# An antibody Fv against a fungal TUDOR domain protein, side chain by side chain

The surface this Fv covered consists of a loop carrying an arginine and a lysine, a neighbouring strand, and a short helical turn. It belongs to the Hypervirulence associated protein TUDOR domain-containing protein from Agaricomycetes. Nobody measured binding here; all structures and outcomes are computed predictions.

Target sequence: MEIMVEYKKGDHVEYRPIAKGSDNVSHSTGEITNVTEEGGQTKYTIRNDNTGKETTYQPPNIVGRT

Starting Fv: VH: QVQLQESGPGLVKPSQTLSLTCSFSGFSLSISDVSVGWIRQPSGKGLEWLAHIFGDDDKGYNPSLKSRLTISKDTSKNQVSLKITSVTAADTAVYFCAHSPEFSNALEYWGQGTLVTVSS VL: DIQMTQSTSSLSASVGDRVTITCRASQSIDVFLNWYQQKPGKAVKLLIYYASYLQSGVPSRFSGSGSGTDYTLTISSLQQEDFATYFCQQDRSVPFTFGQGTKLEIK

Here is the predicted structure of the unmutated complex.
């Protein structure tokens, strides 16, 4: 039975940032620093490997573990 | 309870600047990746994405309208504004504002829309 | 810009039918695909995001699938309140373009 992949604090992941300006969206990498549940939705806070910025994402943004 | 309401002039003459305001409640546009966007729909036609603005003041614009668009926000008033310069009849449409929650560009909540007619 | 094509502009169906609406992108959009429902006099409603995730409060008869360039919205058993216009939208890259819409009408 296929189950949705779950991630946990400390996992290193490749993920899809959301598009903001005119640039195409590129994948990025980072470490999951927090996992929260809100209204039945899991959300992941990820610290970007290059900038150190932490941003919270929904599960579909995560491509997979690295 | 997220709510958005558009307000605009109703009627604008060609070559003038169209100014629209989105007044909202139920979320904060001071959160970096929360956004409000503008979409329009000419009568009997499809939807056209125009612009969005994020809590960190990052902005995106539809390049087909080039530099005619300006989006701005006033977080203390819970408002987002859109200006469209040099309007023509092609800018006649219903204008919607819509909210995307943090970490998404999906337009989760929409206003009811406001009709703007460009006519001499 | 990424062009979104809904090849069917109008579709007639009966209550209880299974309905499939298709959407094609001019290049891969990596599941950055949303579906919306529009009815006259009502706010536009988000149905599906990331191609297949059901928005909260949307009935389970709605589902989405697809990847790459080809995406579908399915209504498993059409209800009276589902007669509306349906739009796909990519949010892979700015501008976040919509398909031209598919109007679902009562047969």
């Amino acid at each position: 039975m296929e189950i949705m992949v779950e991630y946990k604090k400390g996992d290193h992941v490749e993920y899809r940032p959301i598009a903001k300006g005119s640039d195409n969206v590129s994948h990025s990498t980072g470490e999951i620093t927090n996992v929260t549940e809100e209204g039945g939705q899991t959300k992941y806070t990820i610290r970007n490997d290059n900038t150190g910025k932490e941003t919270t994402y929904q599960p579909p943004n995560i491509v997979g573990r690295t | 309870q997220v709510q958005l309401q558009e307000s605009g002039p109703g009627l604008v003459k060609p070559s003038q600047t169209l100014s629209l305001t989105c007044s909202f409640s139920g979320f904060s546009l001071s959160i970096s990746d929360v956004s409000v966007g503008w979409i329009r729909q000419p009568s009997g036609k499809g939807l056209e994405w125009l612009a969005h603005i994020f809590g960190d003041d990052d902005k995106g614009y539809n390049p087909s309208l080039k530099s005619r668009l300006t989006i701005s926000k006033d977080t203390s008033k819970n408002q987002v504004s859109l200006k469209i310069t040099s309007v023509t009849a092609a800018d006649t449409a219903v204008y919607f504002c819509a909210h995307s929650p943090e970490f998404s560009n999906a337009l989760e909540y929409w206003g009811q829309g406001t009709l703007v007619t460009v006519s001499s | 810009d990424i062009q979104m094509t809904q090849s069917t502009s109008s579709l007639s169906a009966s209550v209880g039918d299974r309905v499939t609406i298709t959407c094609r992108a001019s290049q891969s959009i990596d599941v950055f695909l949303n579906w919306y429902q529009q009815k006259p006099g009502k706010a536009v409603k988000l149905l599906i995001y990331y191609a297949s995730y059901l928005q909260s409060g949307v009935p389970s008869r709605f589902s989405g699938s697809g990847s790459g360039t080809d995406y579908t919205l399915t209504i498993s058993s059409l209800q009276q309140e589902d007669f509306a216009t349906y739009f796909c939208q990519q949010d892979r890259s700015v501008p976040f373009t919509f398909g031209q819409g598919t109007k679902l009408e009562i047969k």

Binder residues carry H: for the heavy chain or L: for the light chain, and target residues have no prefix. Numbering is sequential along each chain and follows no antibody scheme.

In the starting model, H:D33 and H:D56 formed salt bridges with K20, while H:H52, H:F54 and H:D58 lay against it. H:F103 rested along T55, T56 and Y57. CDR-L1 gathered around R16, CDR-L2 met P60 and N61, and CDR-L3 followed the loop from A19 to V25. A script chose the replacements, and each candidate was built on and compared with the best design so far, called the reference.

## The heavy chain around A19 and K20

The predicted binding verdict on H:N105V, in CDR-H3, was that it worsened. The asparagine had hydrogen-bonded to the backbone of A19, and with valine the model could not place the binder reliably. Valine's branched hydrocarbon side chain cannot make that bond, which is a plausible cause.

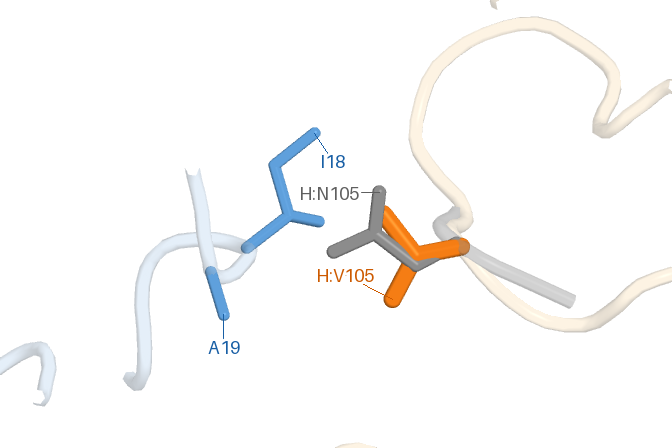
H:N105V beside I18 and A19, with the old side chain in gray, the new one in orange and target residues in blue. The close-ups each come from a single predicted structure, whose polar contacts are dashed; the discussion ignores those that don't recur across predictions.

The H:S32T variant kept about the same predicted affinity. Serine and threonine alike only grazed K20 from CDR-H1, so there seemed to be room for an extra methyl group but little use for it. Elsewhere, L:R92 lost contact with V25. The starting design remained the reference.

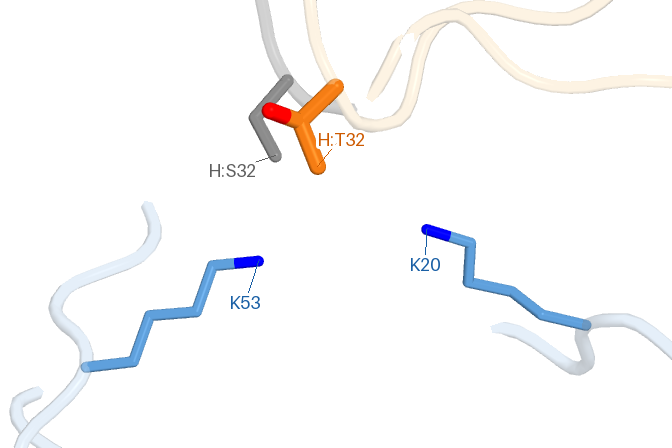
H:S32T with target residues K20 and K53.

Consider H:F54M, in CDR-H2: modelled affinity was neither raised nor lowered. Phenylalanine had lain against I18 and K20, whereas methionine kept only K20. H:H52 also let go of K20, but hydrogen bonds appeared from H:D58 to the G21 backbone and from the H:F103 backbone to Q58. The gains and losses may have cancelled, and the replacement was not kept.

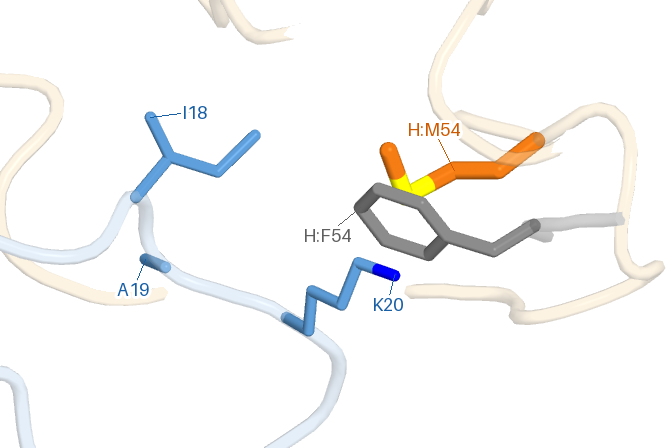
H:F54M next to I18, A19 and K20.

H:D33K+H:D56K was flagged in the prediction as probably looser than the reference. Both aspartates had formed salt bridges with K20, and the double lysine variant had no dependable docked arrangement. Surrounding a lysine with more positive charge would be expected to repel it, although the cost cannot be divided between the replacements.

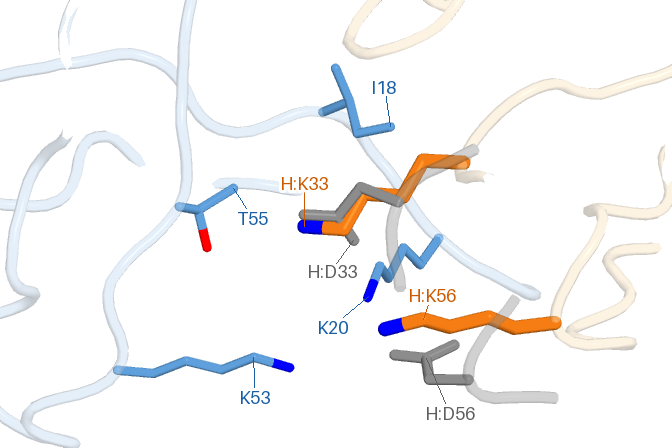
H:D33K+H:D56K with I18, K20, K53 and T55.

When introduced into CDR-H2, H:G60E impaired predicted binding. The glycine had been just within reach of K20 and G21, and with glutamate the binder's placement became uncertain. Another acid near K20 might look attractive, but this spot may lack room for a side chain or depend on glycine's backbone freedom.

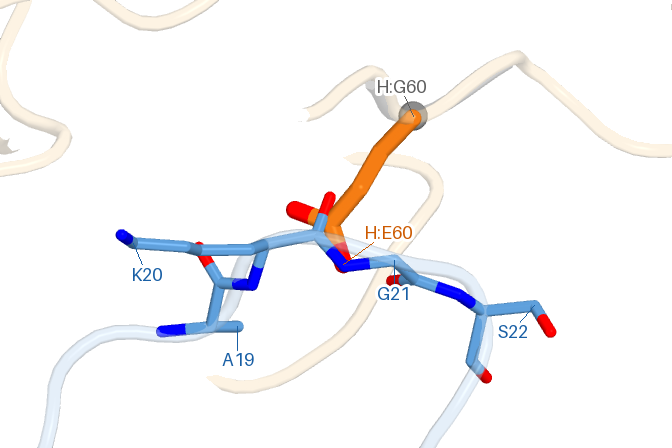
H:G60E laid onto the earlier design's pose, with A19, K20, G21 and S22.

## The rim of the K20 site, and P60

On this prediction, H:F54W+L:Y53I would make binding stronger, and the pair became the reference. Tryptophan covered K20 and G21 where phenylalanine had covered I18 and K20. In CDR-L2, isoleucine met P60 as tyrosine had.

The surroundings shifted too. H:H52 released K20, H:D58 bonded to the G21 backbone, and H:F103 traded T55 for K43 while gaining a backbone hydrogen bond to Q58. A broad indole could suit the aliphatic stem of lysine and the exposed backbone at glycine, but neither replacement was made alone, so the credit stayed with the pair.

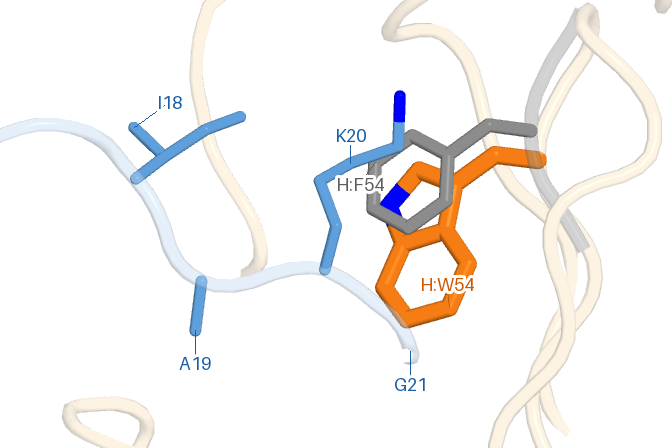
H:F54W, one replacement of the pair, with I18, A19, K20 and G21.

For H:S32D, the computed binding verdict was steady, and serine stayed. Aspartate remained at the fringe of K20 and made no salt bridge, while L:D30 lost its packing against R16. As with threonine, the side chain seemed too peripheral to matter much, even with a complementary charge.

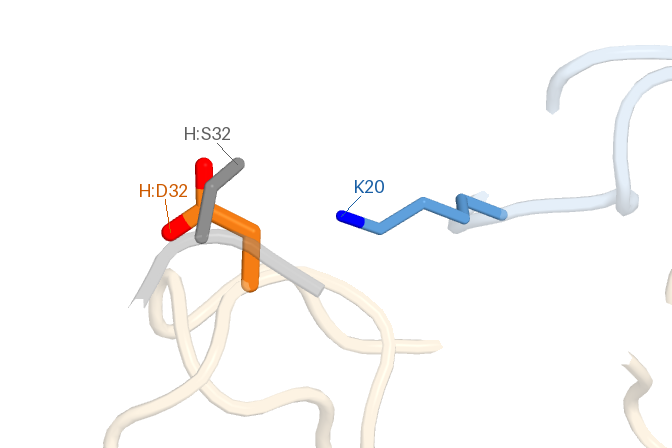
H:S32D near target residue K20.

The H:D58N variant was predicted to hold its affinity, leaving the reference unchanged. Asparagine preserved both the contact with K20 and the hydrogen bond to the G21 backbone, suggesting that this CDR-H2 position did not need a charge. Elsewhere, H:S32 and H:D33 engaged K53 and H:D33 settled against K20, while H:W54 lost G21 and H:F103 lost K43 and T56.

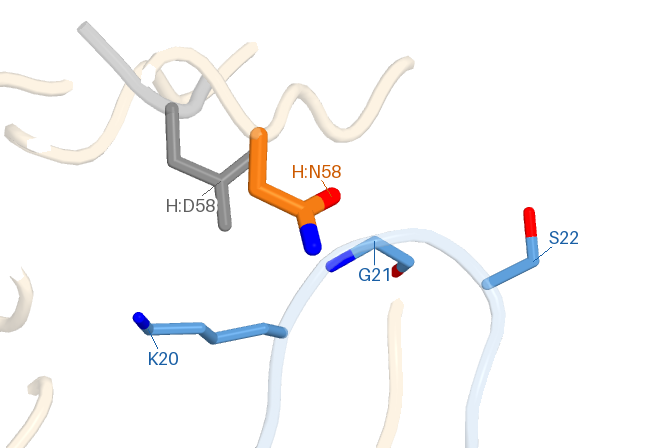
H:D58N alongside K20, G21 and S22.

## The strand face and the neighbouring acids

Take H:F103W, in CDR-H3: relative to the reference, predicted affinity was raised, and the replacement was carried forward. Phenylalanine had contacted K43, T56 and Q58, with its backbone bonded to Q58. Tryptophan lay against K43, Y57 and Q58, hydrogen-bonded to Q58, and used its backbone to bond with N61.

Indole offers a larger flat surface and an NH donor, which probably suited this mixed aromatic and polar patch. H:E102 also picked up T56, and K53 gained a hydrogen bond with H:S32 and a salt bridge with H:D33, although L:D30 lost packing against R16.

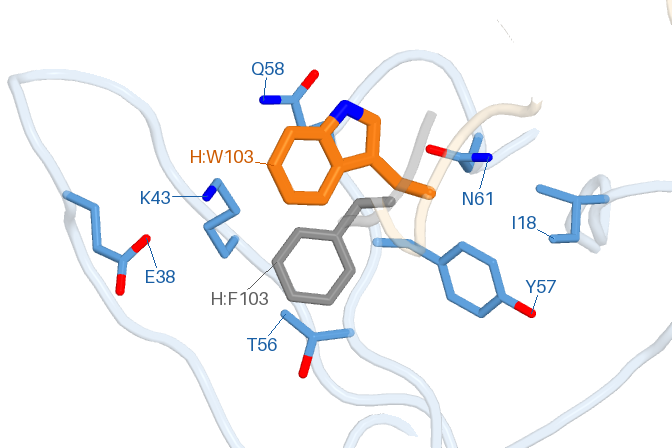
H:F103W among target residues including K43, T56, Y57, Q58 and N61.

The model flagged H:D33L as probably a looser binder than the reference. This CDR-H1 aspartate had touched I18 and formed salt bridges with K20 and K53. Leucine nestled against I18, K20, T55 and Y57, but the salt bridges disappeared, as did the hydrogen bonds from H:S32 to those lysines. Extra hydrophobic contact apparently could not substitute for a negative charge between positive ones.

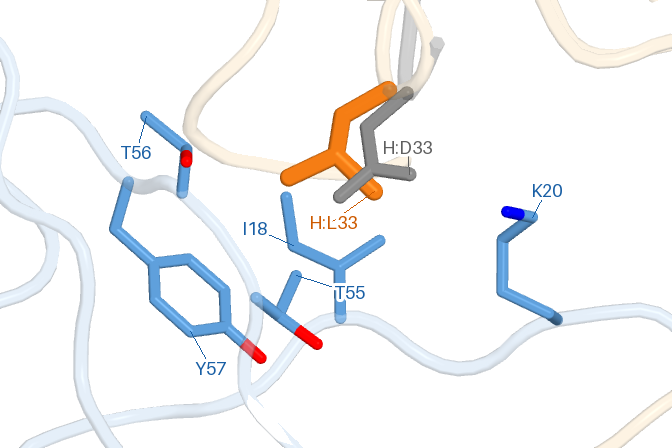
H:D33L with I18, K20, T55, T56 and Y57, the old binder laid onto the new pose.

Placed in this binder, H:W103Q weakened modelled binding. Glutamine touched T56 and Q58 and made backbone-mediated hydrogen bonds with them, but gave up tryptophan's contacts with K43, Y57 and N61. H:D33 also lost I18 and its salt bridges. Hydrogen bonding alone seemed insufficient here, and the large ring may have helped seat the adjacent loop.

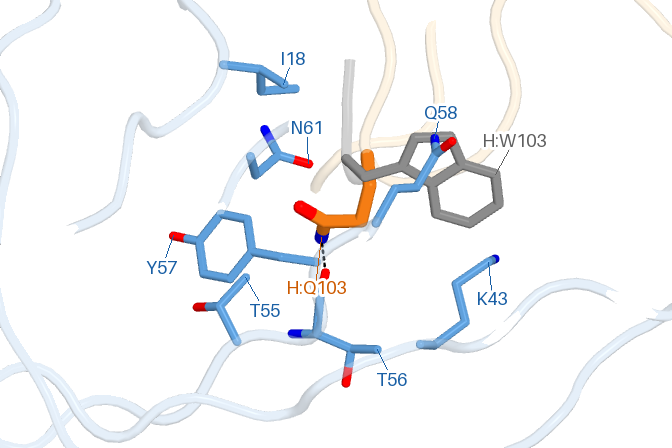
H:W103Q facing K43, T55, T56, Y57, Q58 and N61.

By this prediction, H:D58S would make binding no different, so aspartate stayed. The shorter serine lost the bond to the G21 backbone and only brushed K20, while H:S32 gained a hydrogen bond to that lysine. Together with the asparagine result, this suggested that H:D58 mattered less than H:D33, although both were acids beside K20.

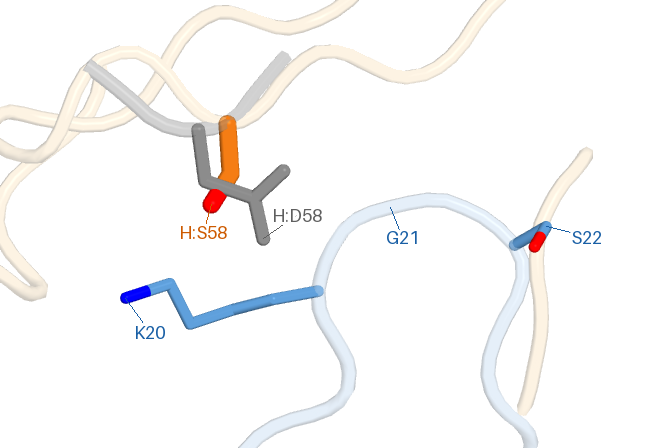
H:D58S with the loop residues K20, G21 and S22.

## The light-chain loops and their heavy-chain partners

The predicted verdict on H:W103Q+L:Y50H was that binding worsened greatly. Glutamine now contacted only T56. In CDR-L2, tyrosine had pressed against N61 and hydrogen-bonded to it, whereas the smaller histidine scarcely reached P60 or N61. The links from CDR-H1 to K53 also went. Since H:W103Q alone had cost less against the same reference, histidine probably added to the damage, perhaps because both chains had now lost their hold on N61.

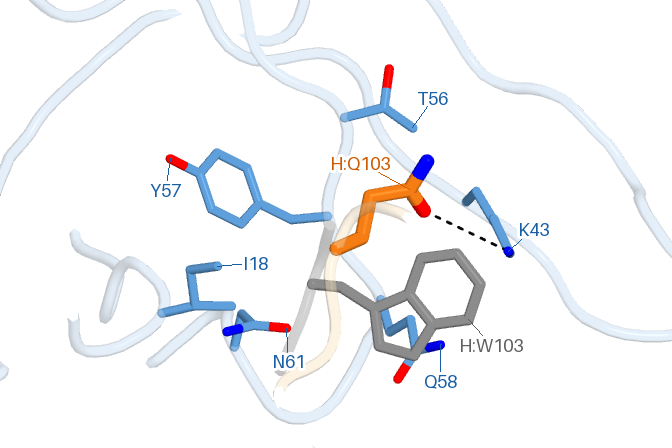
H:W103Q from the paired candidate, with K43, T56, Y57, Q58 and N61.

The H:D58L+L:F32E variant lost affinity in the model. Leucine stayed against K20 but could not bond to G21. In CDR-L1, phenylalanine had lain against R16, while glutamate only skimmed R16 and V25, and L:V31 lost the arginine as well.

An aromatic face can suit arginine's flat, charged group, and an opposite charge does not guarantee a salt bridge. The earlier tolerance at H:D58 cast suspicion on L:F32E, but leucine was never tried there alone.

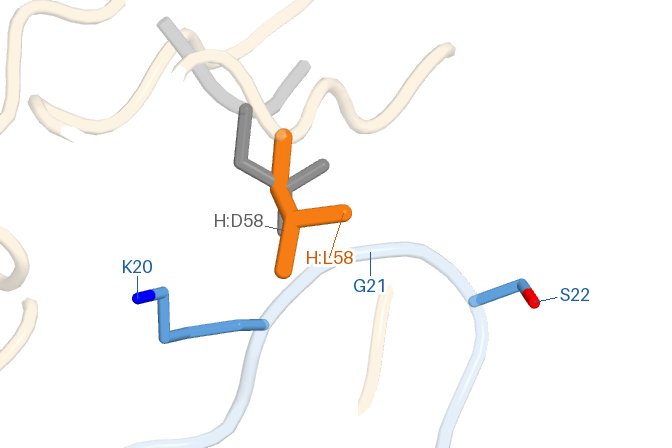
H:D58L from the paired candidate, beside K20, G21 and S22.

Consider L:I53Y, which restored the starting residue in CDR-L2: predicted affinity rose by a large margin, and this candidate became the reference. Both side chains rested against P60, so the contacts did not explain the difference. Aromatic rings often stack well on proline, which might favor tyrosine. The result also hinted that the earlier H:F54W+L:Y53I pair had advanced despite its isoleucine, though CDR-H3 had changed in between.

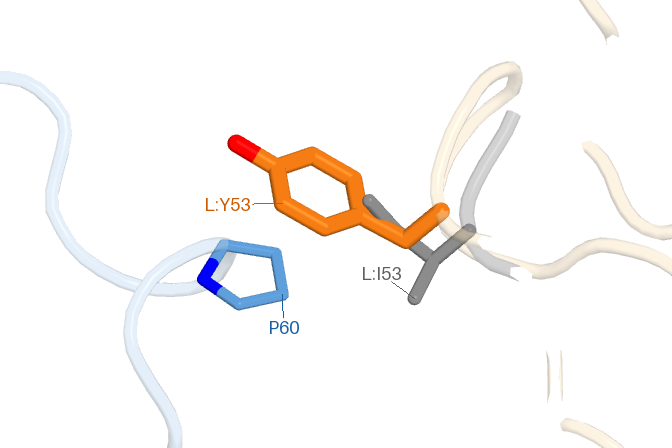
L:I53Y against target residue P60.

H:W54D+H:W103R was flagged by the prediction as probably far looser than the reference. The tryptophans had covered K20 and G21 on one side and K43, Y57 and Q58 on the other, and without them no trustworthy complex emerged. Loss of aromatic surface was a likely cause, and arginine may also have been unwelcome near K43, but the effects were not separated.

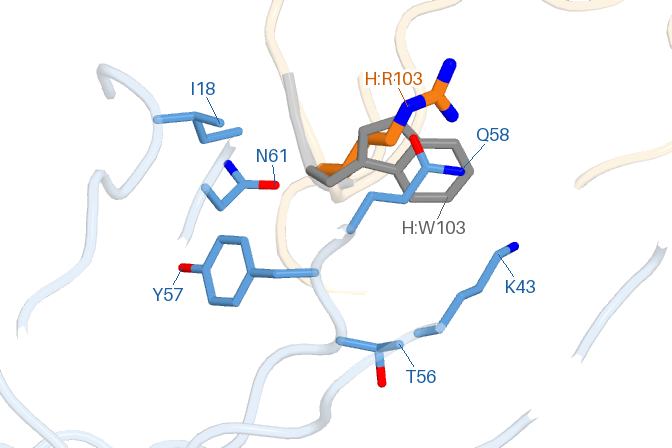
H:W103R from the paired candidate, with K43, T56, Y57, Q58 and N61.

## CDR-L3 and CDR-H3

When introduced into CDR-L3, L:S93A had no appreciable effect on predicted binding and was not adopted. Serine had made only glancing contact with A19 and N24, and alanine remained at the edge of A19. The hydroxyl appeared to contribute little.

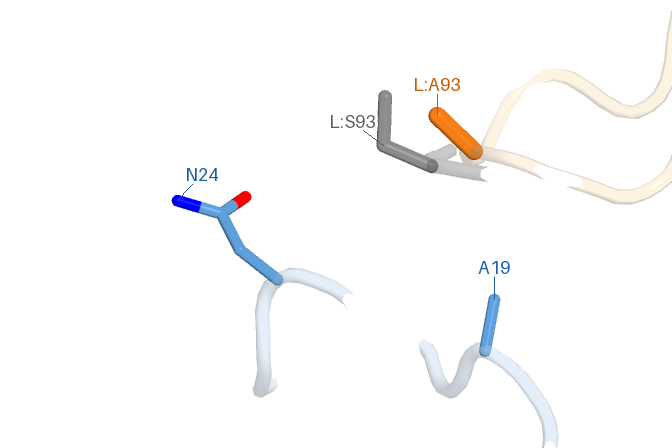
L:S93A near A19 and N24.

As modelled, H:W103G+H:S104W would make binding much weaker. Glycine retained the backbone hydrogen bond to N61 but none of the indole's contacts. The new tryptophan, replacing a serine that had hardly reached I18, leaned on Q58. Meanwhile L:Y49 lost its hydrogen bond to Q58 and L:V31 lost R16. Moving the ring along by a residue did not reproduce its fit, and glycine may also have made the loop floppier.

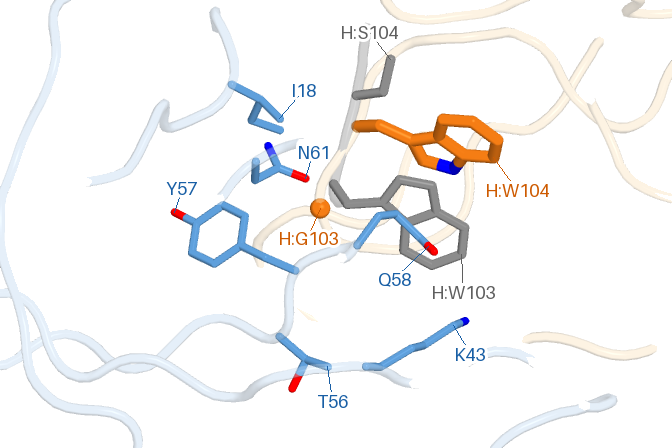
H:W103G+H:S104W with I18, K43, T56, Y57, Q58 and N61.

## The whole interface

The best design overall carried H:F54W+H:F103W, with the light chain back at its starting sequence. Its predicted binding was far better than that of the start, and its interface was modelled with confidence.

Final Fv: VH: QVQLQESGPGLVKPSQTLSLTCSFSGFSLSISDVSVGWIRQPSGKGLEWLAHIWGDDDKGYNPSLKSRLTISKDTSKNQVSLKITSVTAADTAVYFCAHSPEWSNALEYWGQGTLVTVSS VL: DIQMTQSTSSLSASVGDRVTITCRASQSIDVFLNWYQQKPGKAVKLLIYYASYLQSGVPSRFSGSGSGTDYTLTISSLQQEDFATYFCQQDRSVPFTFGQGTKLEIK

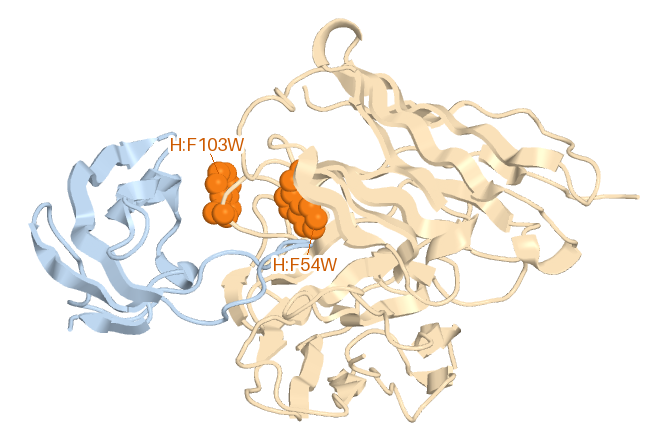
The whole final complex, with the target in pale blue, the binder in pale orange and the side chains from H:F54W+H:F103W as orange spheres.

The predictions favored acids facing the target's lysines, with H:D33 bridging K20 and K53 and H:D56 also pairing with K20. Around them they favored aromatic side chains. The clearest cases were H:W103 against K43, Y57 and Q58, and L:Y53 against P60. Support for H:W54 over K20 and G21, L:Y50 at N61 and L:F32 against R16 came from paired replacements and was less direct, as was that for H:D56. Near the target's loop backbone, the models preferred the hydrogen-bonding amide of H:N105 and the absence of a side chain at H:G60.

H:S32, H:D58 and L:S93 tolerated the modest single replacements tried, with no predicted gain. The predictions argued against positive charges facing K20, a hydrophobic residue in place of H:D33 or H:N105, glutamate in place of H:G60, and trading the interface's aromatic rings for small, polar or charged side chains.